Biochemist: How does a small protein grip an exposed strand edge, with backbone groups to satisfy and greasy side chains to cover? That is the problem posed by this thiamine-binding protein domain-containing protein from Hyphomicrobiales.

The target is MRVSADLCIVPMGVGPSVSPYVREIKGIIESSGLTATMHPNGTNIEGELSEICALAERCEARLAELGVQRTFFTLIFSTRRDKDQSMADKLAAVS

Our starting minibinder is GLRVEPRENGGSELLVMRQDDGPATIEELESALEVLRSFYDELADAYNEAAAEGNETDMAALEMLMGKVSSLIRYVEDELAAQQ

The two are predicted to dock like this:
């Protein structure tokens, strides 16, 4: 099932700076091959729901390796059957 | 429709699915509201713990996430009111 999703992963108890953890998450998302746009309150991702869930699991596993003992996680998504045009399709239509 | 589910590993994860198959039923909205309020309460508990410890980093992150969940709760409450 192809979806447009907002993924938000929040590590708790990580000290005064979240930046090292955000950088690790960014690297995993960027290497995933999914179309993703990071923003201050999460990441917008387009793709198959199963792949997005697997990506989120990889992110949480990495945080656990880094010593994060608690996270909060939201995944908010919608199916887009009547608007299944991707960003790439929109750019191609302009050219 | 609307489905809201905690993930099986407890209340630390929230999945919200909006389906393009028509308006959510009253039963879907009531079920979603229960899950959203429970998740919000967990965030609020974590916020109070962080505040007691003076952990401003955790407080800021929890406040952002509480805002997202509160907006979803308001959305569901408004939809319930519109159907009555």
């Amino acid at each position: 099932m192809r979806v447009s999703a907002d993924l938000c992963i929040v590590p708790m108890g990580v000290g005064p700076s979240v930046s090292p953890y955000v950088r690790e998450i960014k690297g995993i998302i960027e290497s995933s091959g999914l179309t993703a746009t990071m923003h201050p309150n999460g990441t917008n991702i387009e793709g198959e729901l199963s792949e997005i869930c697997a990506l989120a699991e990889r992110c949480e596993a990495r945080l656990a390796e880094l010593g994060v003992q608690r996270t909060f996680f939201t995944l908010i998504f919608s199916t887009r059957r009547d608007k299944d045009q991707s960003m790439a399709d929109k750019l191609a239509a302009v050219s | 429709g609307l489905r809201v589910e905690p993930r099986e590993n407890g209340g630390s994860e929230l999945l919200v699915m909006r389906q393009d198959d028509g308006p959510a039923t009253i039963e879907e909205l009531e079920s979603a509201l229960e899950v959203l309020r429970s998740f919000y309460d967990e965030l609020a508990d974590a916020y109070n713990e962080a505040a007691a410890e003076g952990n401003e980093t955790d407080m800021a992150a929890l406040e952002m996430l509480m805002g997202k969940v509160s907006s979803l709760i308001r959305y569901v409450e408004d939809e319930l009111a519109a159907q009555q």

Structural biologist: The binder lays its second strand along the target's F73 to T79, while two helices cover the neighboring surface. Every structure and outcome here is a computed prediction, untested by experiment. We swap only binder residues and compare each variant with the template, the best design so far.

Biochemist: Take L15E+M17I+R18P+A46I. L15, M17 and A46 rest on target L75, F77 and F72, respectively, and R18 pairs its backbone with F77 and T79. Does this variant show enhanced predicted affinity?

Structural biologist: No, greatly diminished, with no reliable pose. Proline lacks the amide hydrogen for strand pairing, and glutamate suits a leucine contact poorly, though neither is tested alone.

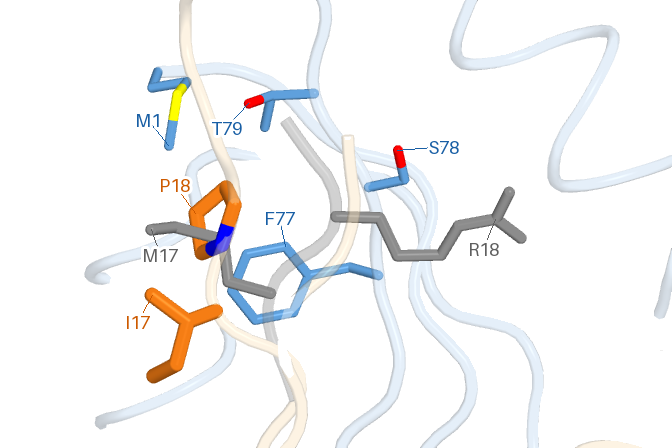
R18P and M17I near target F77, S78 and T79, with old side chains gray, new ones orange and target residues blue. Each close-up shows one of several predicted models, with close polar atoms joined by dashes; the text follows the consensus of the predictions, so the two can differ.

Biochemist: How does L15D+Q19L+F39E+M64I look for binding? L15 meets target L75, Q19 grazes T79, F39 covers F72 and T74, and M64 lies against C8 and N41.

Structural biologist: Poor; predicted binding deteriorates sharply, and the binder's placement becomes uncertain. Two carboxylates replace hydrophobic contacts, and burying them would probably be costly.

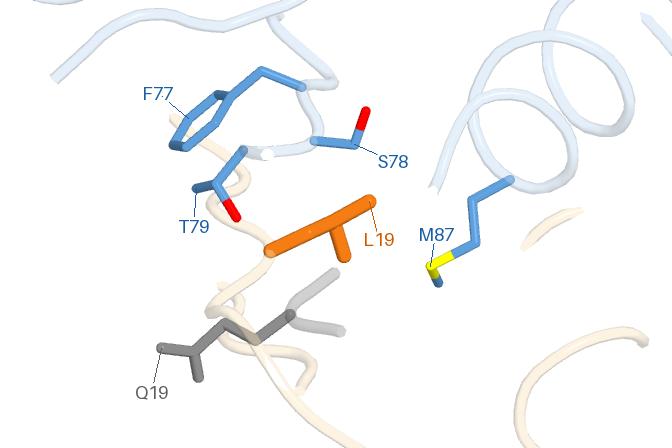
Q19L near target F77, T79 and M87.

Biochemist: What happens if we go with A46G+D58A+L62F+M64Q? A46 touches target F72, D58 hydrogen-bonds to G13's backbone, L62 contacts M12 and F72, and M64 meets C8 and N41.

Structural biologist: Modelled binding gets much weaker. Glycine may loosen the first helix and phenylalanine may crowd the interface, but without a dependable pose that is conjecture.

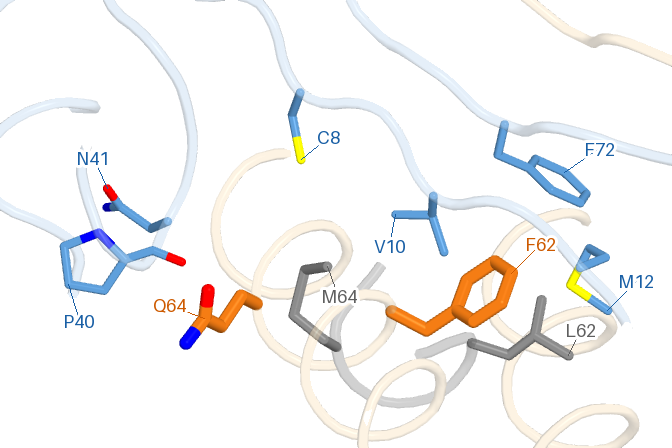
L62F and M64Q near target C8, M12, N41 and F72.

Biochemist: In M64F+K68R+L72G, the second helix changes where M64 meets target C8 and N41, K68 salt-bridges D6, and L72 brushes I76. Is predicted affinity enhanced?

Structural biologist: No, much diminished. F64 additionally reaches target S95, and R68 keeps the bridge and gains T74 and I76, yet binder L14 and F39 both lose T74. Glycine may also destabilize the helix; the effects can't be separated.

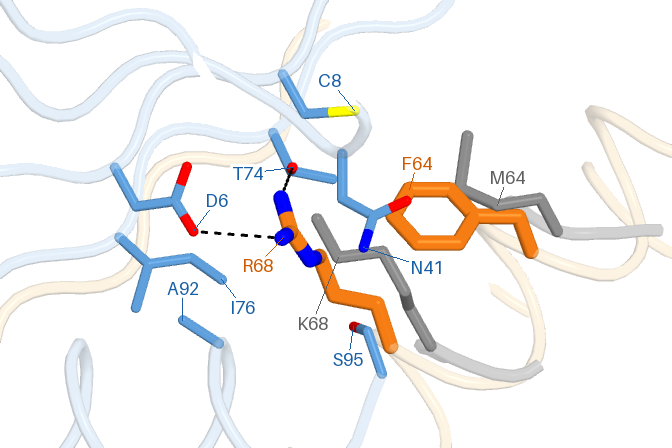
K68R and M64F near target D6, C8, N41 and T74.

Biochemist: How does E13D+F39M+E42A look? E13 lies on target F73 near the like-charged E60, F39 covers F72 and T74, and E42 skims F72.

Structural biologist: Poor; computed binding falls steeply, and no trustworthy pose emerges. Losing the ring at 39 could matter, as could aspartate's low preference for strands.

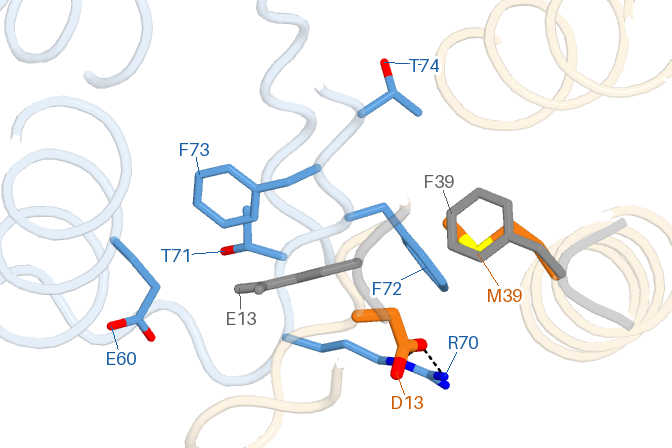
E13D and F39M near target E60, F72, F73 and T74.

Biochemist: What happens with L65F alone? The leucine nestles against target V10 and F72.

Structural biologist: Predicted binding gets far weaker, with no settled placement. Both side chains are hydrophobic, so I suspect the larger, rigid ring doesn't fit.

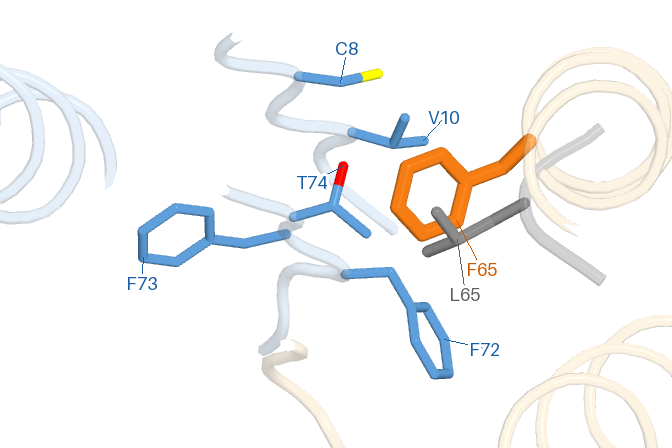
L65F near target V10, F72 and T74.

Biochemist: Does D58S enhance modelled affinity? The aspartate leans on target M12 and hydrogen-bonds to G13's backbone.

Structural biologist: No, it's comparable, so the template stays. Serine only grazes both, while binder Q19 gains target R80 and M87, and L65 trades F72 for C8. The hydrogen bond seems dispensable, or compensated.

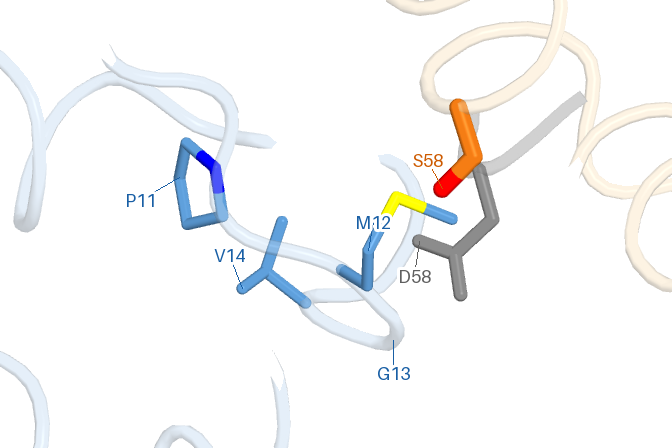
D58S near target M12 and G13.

Biochemist: How does L15S+E42K+L62M look? L15 sits on target L75, E42 brushes F72, and L62 contacts M12 and F72.

Structural biologist: Poor; expected binding drops heavily, leaving no credible pose. Serine gives up hydrophobic surface and methionine changes the shape, but the charge reversal might contribute too.

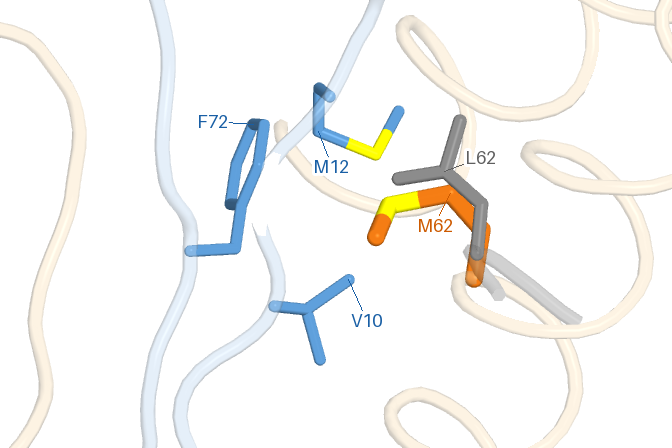
L62M near target V10, M12 and F72.

Biochemist: What happens with R18Y? The arginine rests on target S78, its backbone paired with F77 and T79.

Structural biologist: Predicted binding improves, making this the template. Y18 lies against target M1 and F77, and binder V16 gains F77. The strand pairing also appears to slip by one residue. An aromatic ring plausibly suits this greasy patch better than a charge.

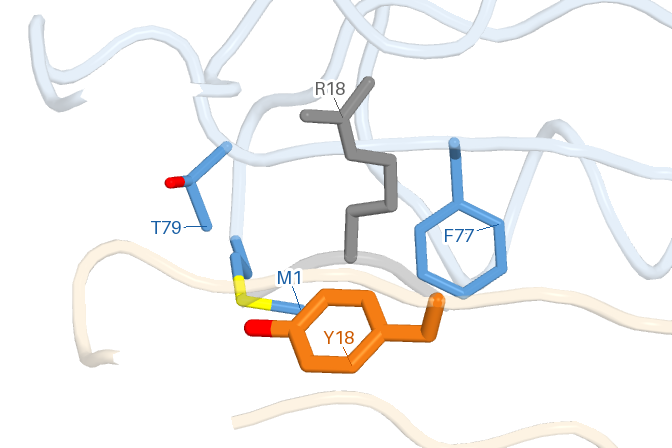
R18Y near target M1, F77 and T79.

Biochemist: Does L62N show enhanced predicted affinity over that template? The leucine sits between target M12 and F72.

Structural biologist: No, severely diminished, and the pose is unresolved. A polar amide probably can't replace leucine between nonpolar neighbors. The earlier phenylalanine and methionine variants hint that shape matters too, although both carry other swaps.

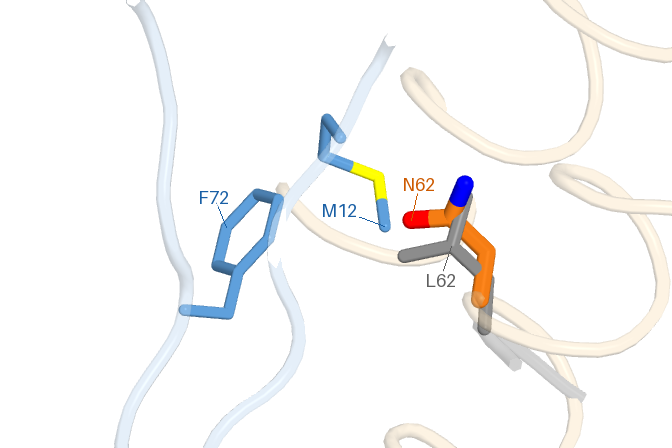
L62N near target M12 and F72.

Biochemist: How does M17F+D20N+E42D+T57H look? M17 now pairs with target L75 and F77 and touches I76. D20 grazes T79, E42 grazes F72, and T57 hydrogen-bonds to P16's backbone.

Structural biologist: Promising: modelled binding improves, and all four swaps carry forward. F17 keeps those contacts and adds target A88, H57 settles on G15 and V18, and N20 and D42 make only glancing contact. Binder S12 gains a hydrogen bond to target T71, while G11 loses one and E49 loses its bridge to R70. Added ring packing may help, but no swap is isolated.

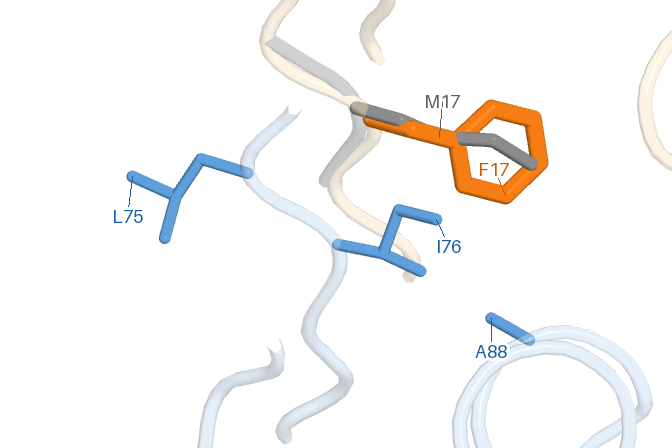
M17F near target L75, I76 and A88.

Biochemist: What happens with G22D? This loop glycine makes a backbone hydrogen bond to target D82.

Structural biologist: Nothing really; predicted binding is roughly unchanged, and we keep glycine. D22 finds no lasting partner, and binder N9 loses its bond to target E60, apparently at little cost.

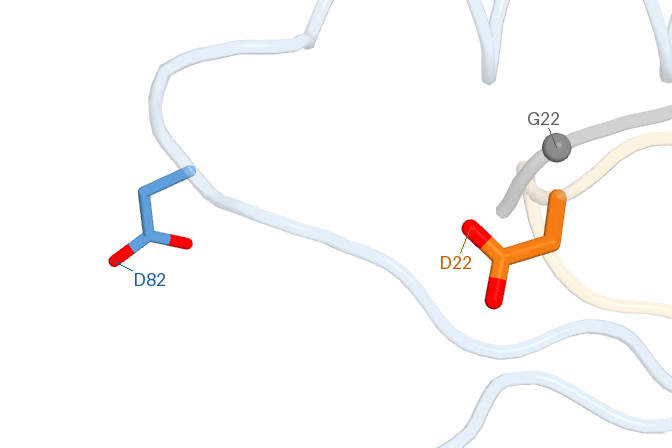
G22D near target D82.

Biochemist: Does S71A enhance computed affinity? This helical serine just brushes target L91.

Structural biologist: No, it's comparable, so serine stays. Alanine makes no persistent contact, suggesting that the position is peripheral.

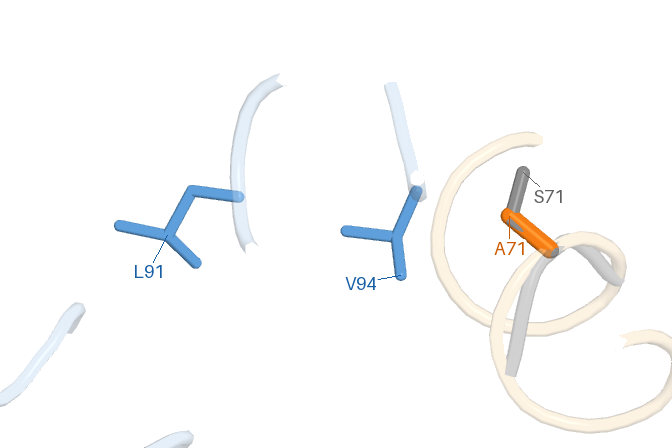
S71A near target L91 and V94.

Biochemist: How does P6I+G22D+Y75G look? P6 has no regular target partner, G22 bonds to target D82, and Y75 rests on M87.

Structural biologist: Promising: predicted binding improves, giving a new template. D22 now salt-bridges target R81, while I6 and G75 make no stable contact. Since G22D alone is neutral, the gain seems to need one or both companions, though the contacts don't show why.

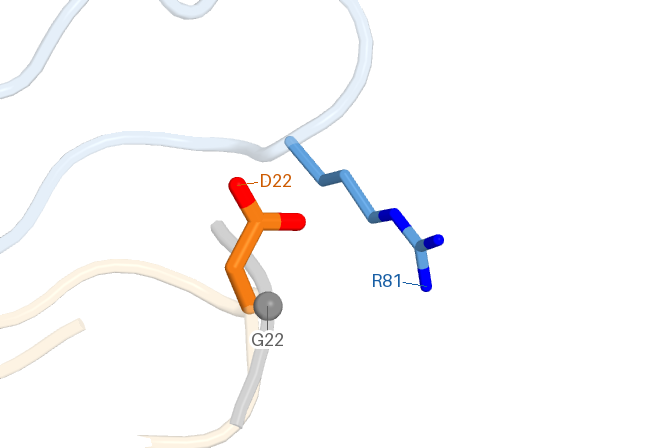
G22D near target R81.

Biochemist: What happens with L2S+V16Y+F17A+H57S? L2 skims target M87, V16 touches F77, F17 lies on I76, and H57 covers G15 and V18.

Structural biologist: Modelled binding gets much weaker. Y16 adds target L75, and A17 keeps its backbone pairing and I76, but S2 loses contact and S57 only grazes the target. Binder Q19 loses its pairing with T79, and K68 leaves I76. Removing two rings may thin the packing, or tyrosine may crowd the strand.

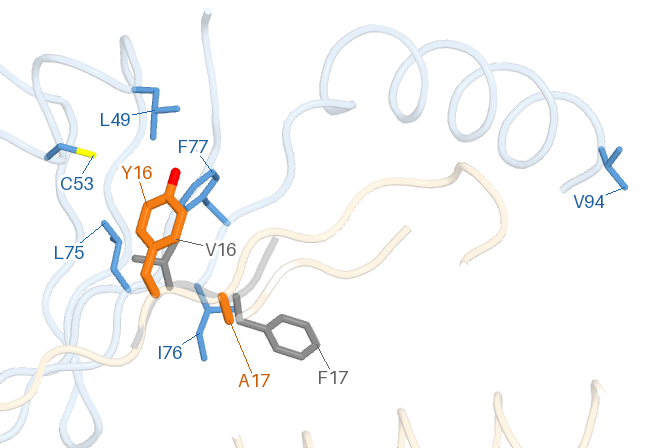
F17A and V16Y near target L75, I76 and F77.

Biochemist: Is predicted affinity enhanced by F39V? That ring spans target F72 and T74.

Structural biologist: No, greatly diminished, and the pose shifts. V39 meets target M12 and F72, binder L15 and V35 move onto F72, and hydrogen bonds to E60 and R70 disappear. The ring probably holds the binder in position, consistent with the multiple-swap variants carrying glutamate or methionine here.

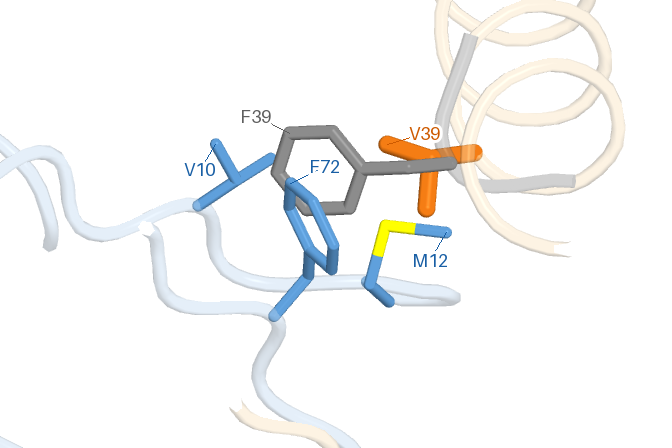
F39V near target V10, M12 and F72.

Biochemist: How does N9Q look? The asparagine hydrogen-bonds to target E60.

Structural biologist: Unremarkable, with expected binding about the same, so the template stands. The longer amide only brushes E60, suggesting that this bond contributes little.

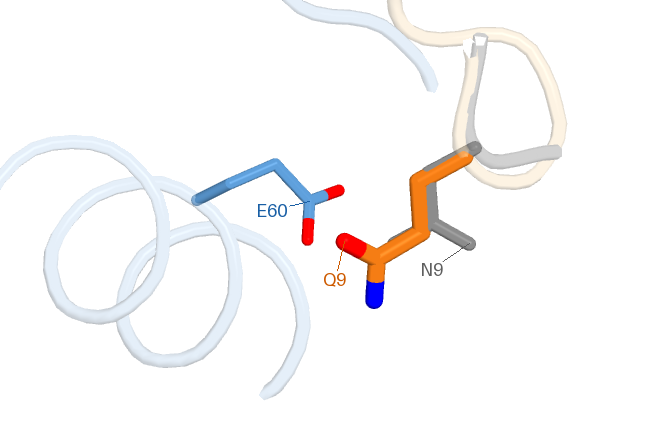
N9Q near target E60.

Biochemist: And what happens with A61G? The alanine lightly touches target V10.

Structural biologist: Predicted binding hardly changes, and we keep alanine. G61 still grazes V10, while binder K68 moves from target I76 to C8. The methyl group seems to add little.

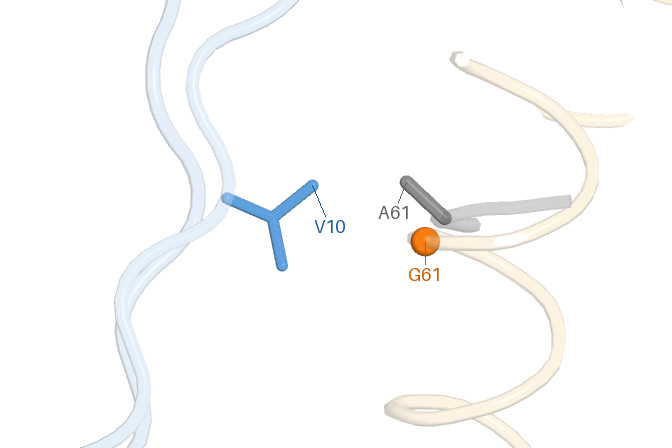
A61G near target V10.

Biochemist: Which design comes out best overall?

Structural biologist: The one carrying P6I+M17F+R18Y+D20N+G22D+E42D+T57H+Y75G. Its interface is modelled with confidence, and its predicted binding is far better than the starting design's.

Its sequence is GLRVEIRENGGSELLVFYQNDDPATIEELESALEVLRSFYDDLADAYNEAAAEGNEHDMAALEMLMGKVSSLIRGVEDELAAQQ

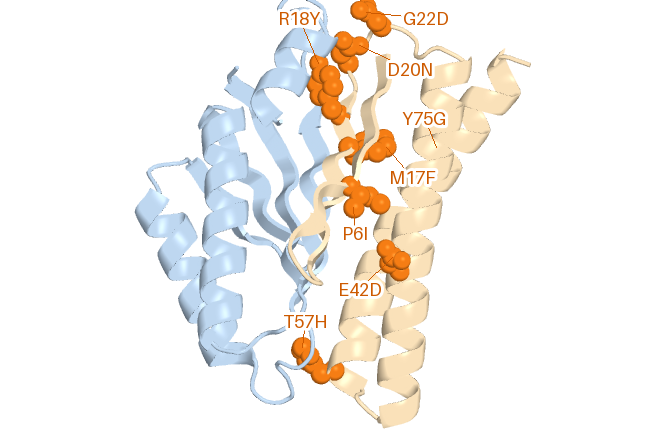
The final complex, with the target pale blue, the binder pale orange and side chains that differ from the start as orange spheres.

Biochemist: So what does this target want from a binder?

Structural biologist: The predictions favor a paired strand backed by well-fitted hydrophobic side chains. Binder E13, L15, F17 and Q19 supply backbone bonds along target T71 to T79. Position 18 favors an aromatic: here tyrosine contacts target F77, M87 and L91 and hydrogen-bonds to T79 and K90. From the helices, the preference is for phenylalanine at 39 over target F72 and T74, and leucines at 62 and 65 against M12, F72 and V10.

Binder F17, H57 and D22 belong to favorable combinations, without individual proof, and salt bridges join binder E13, D22 and K68 to target R70, R81 and D6. Binder positions 9, 58, 61 and 71 tolerate the swaps tried. The predictions argue against shrinking 39, making 62 polar or enlarging 65 and, less certainly, against proline in the pairing strand or charges on hydrophobic contacts.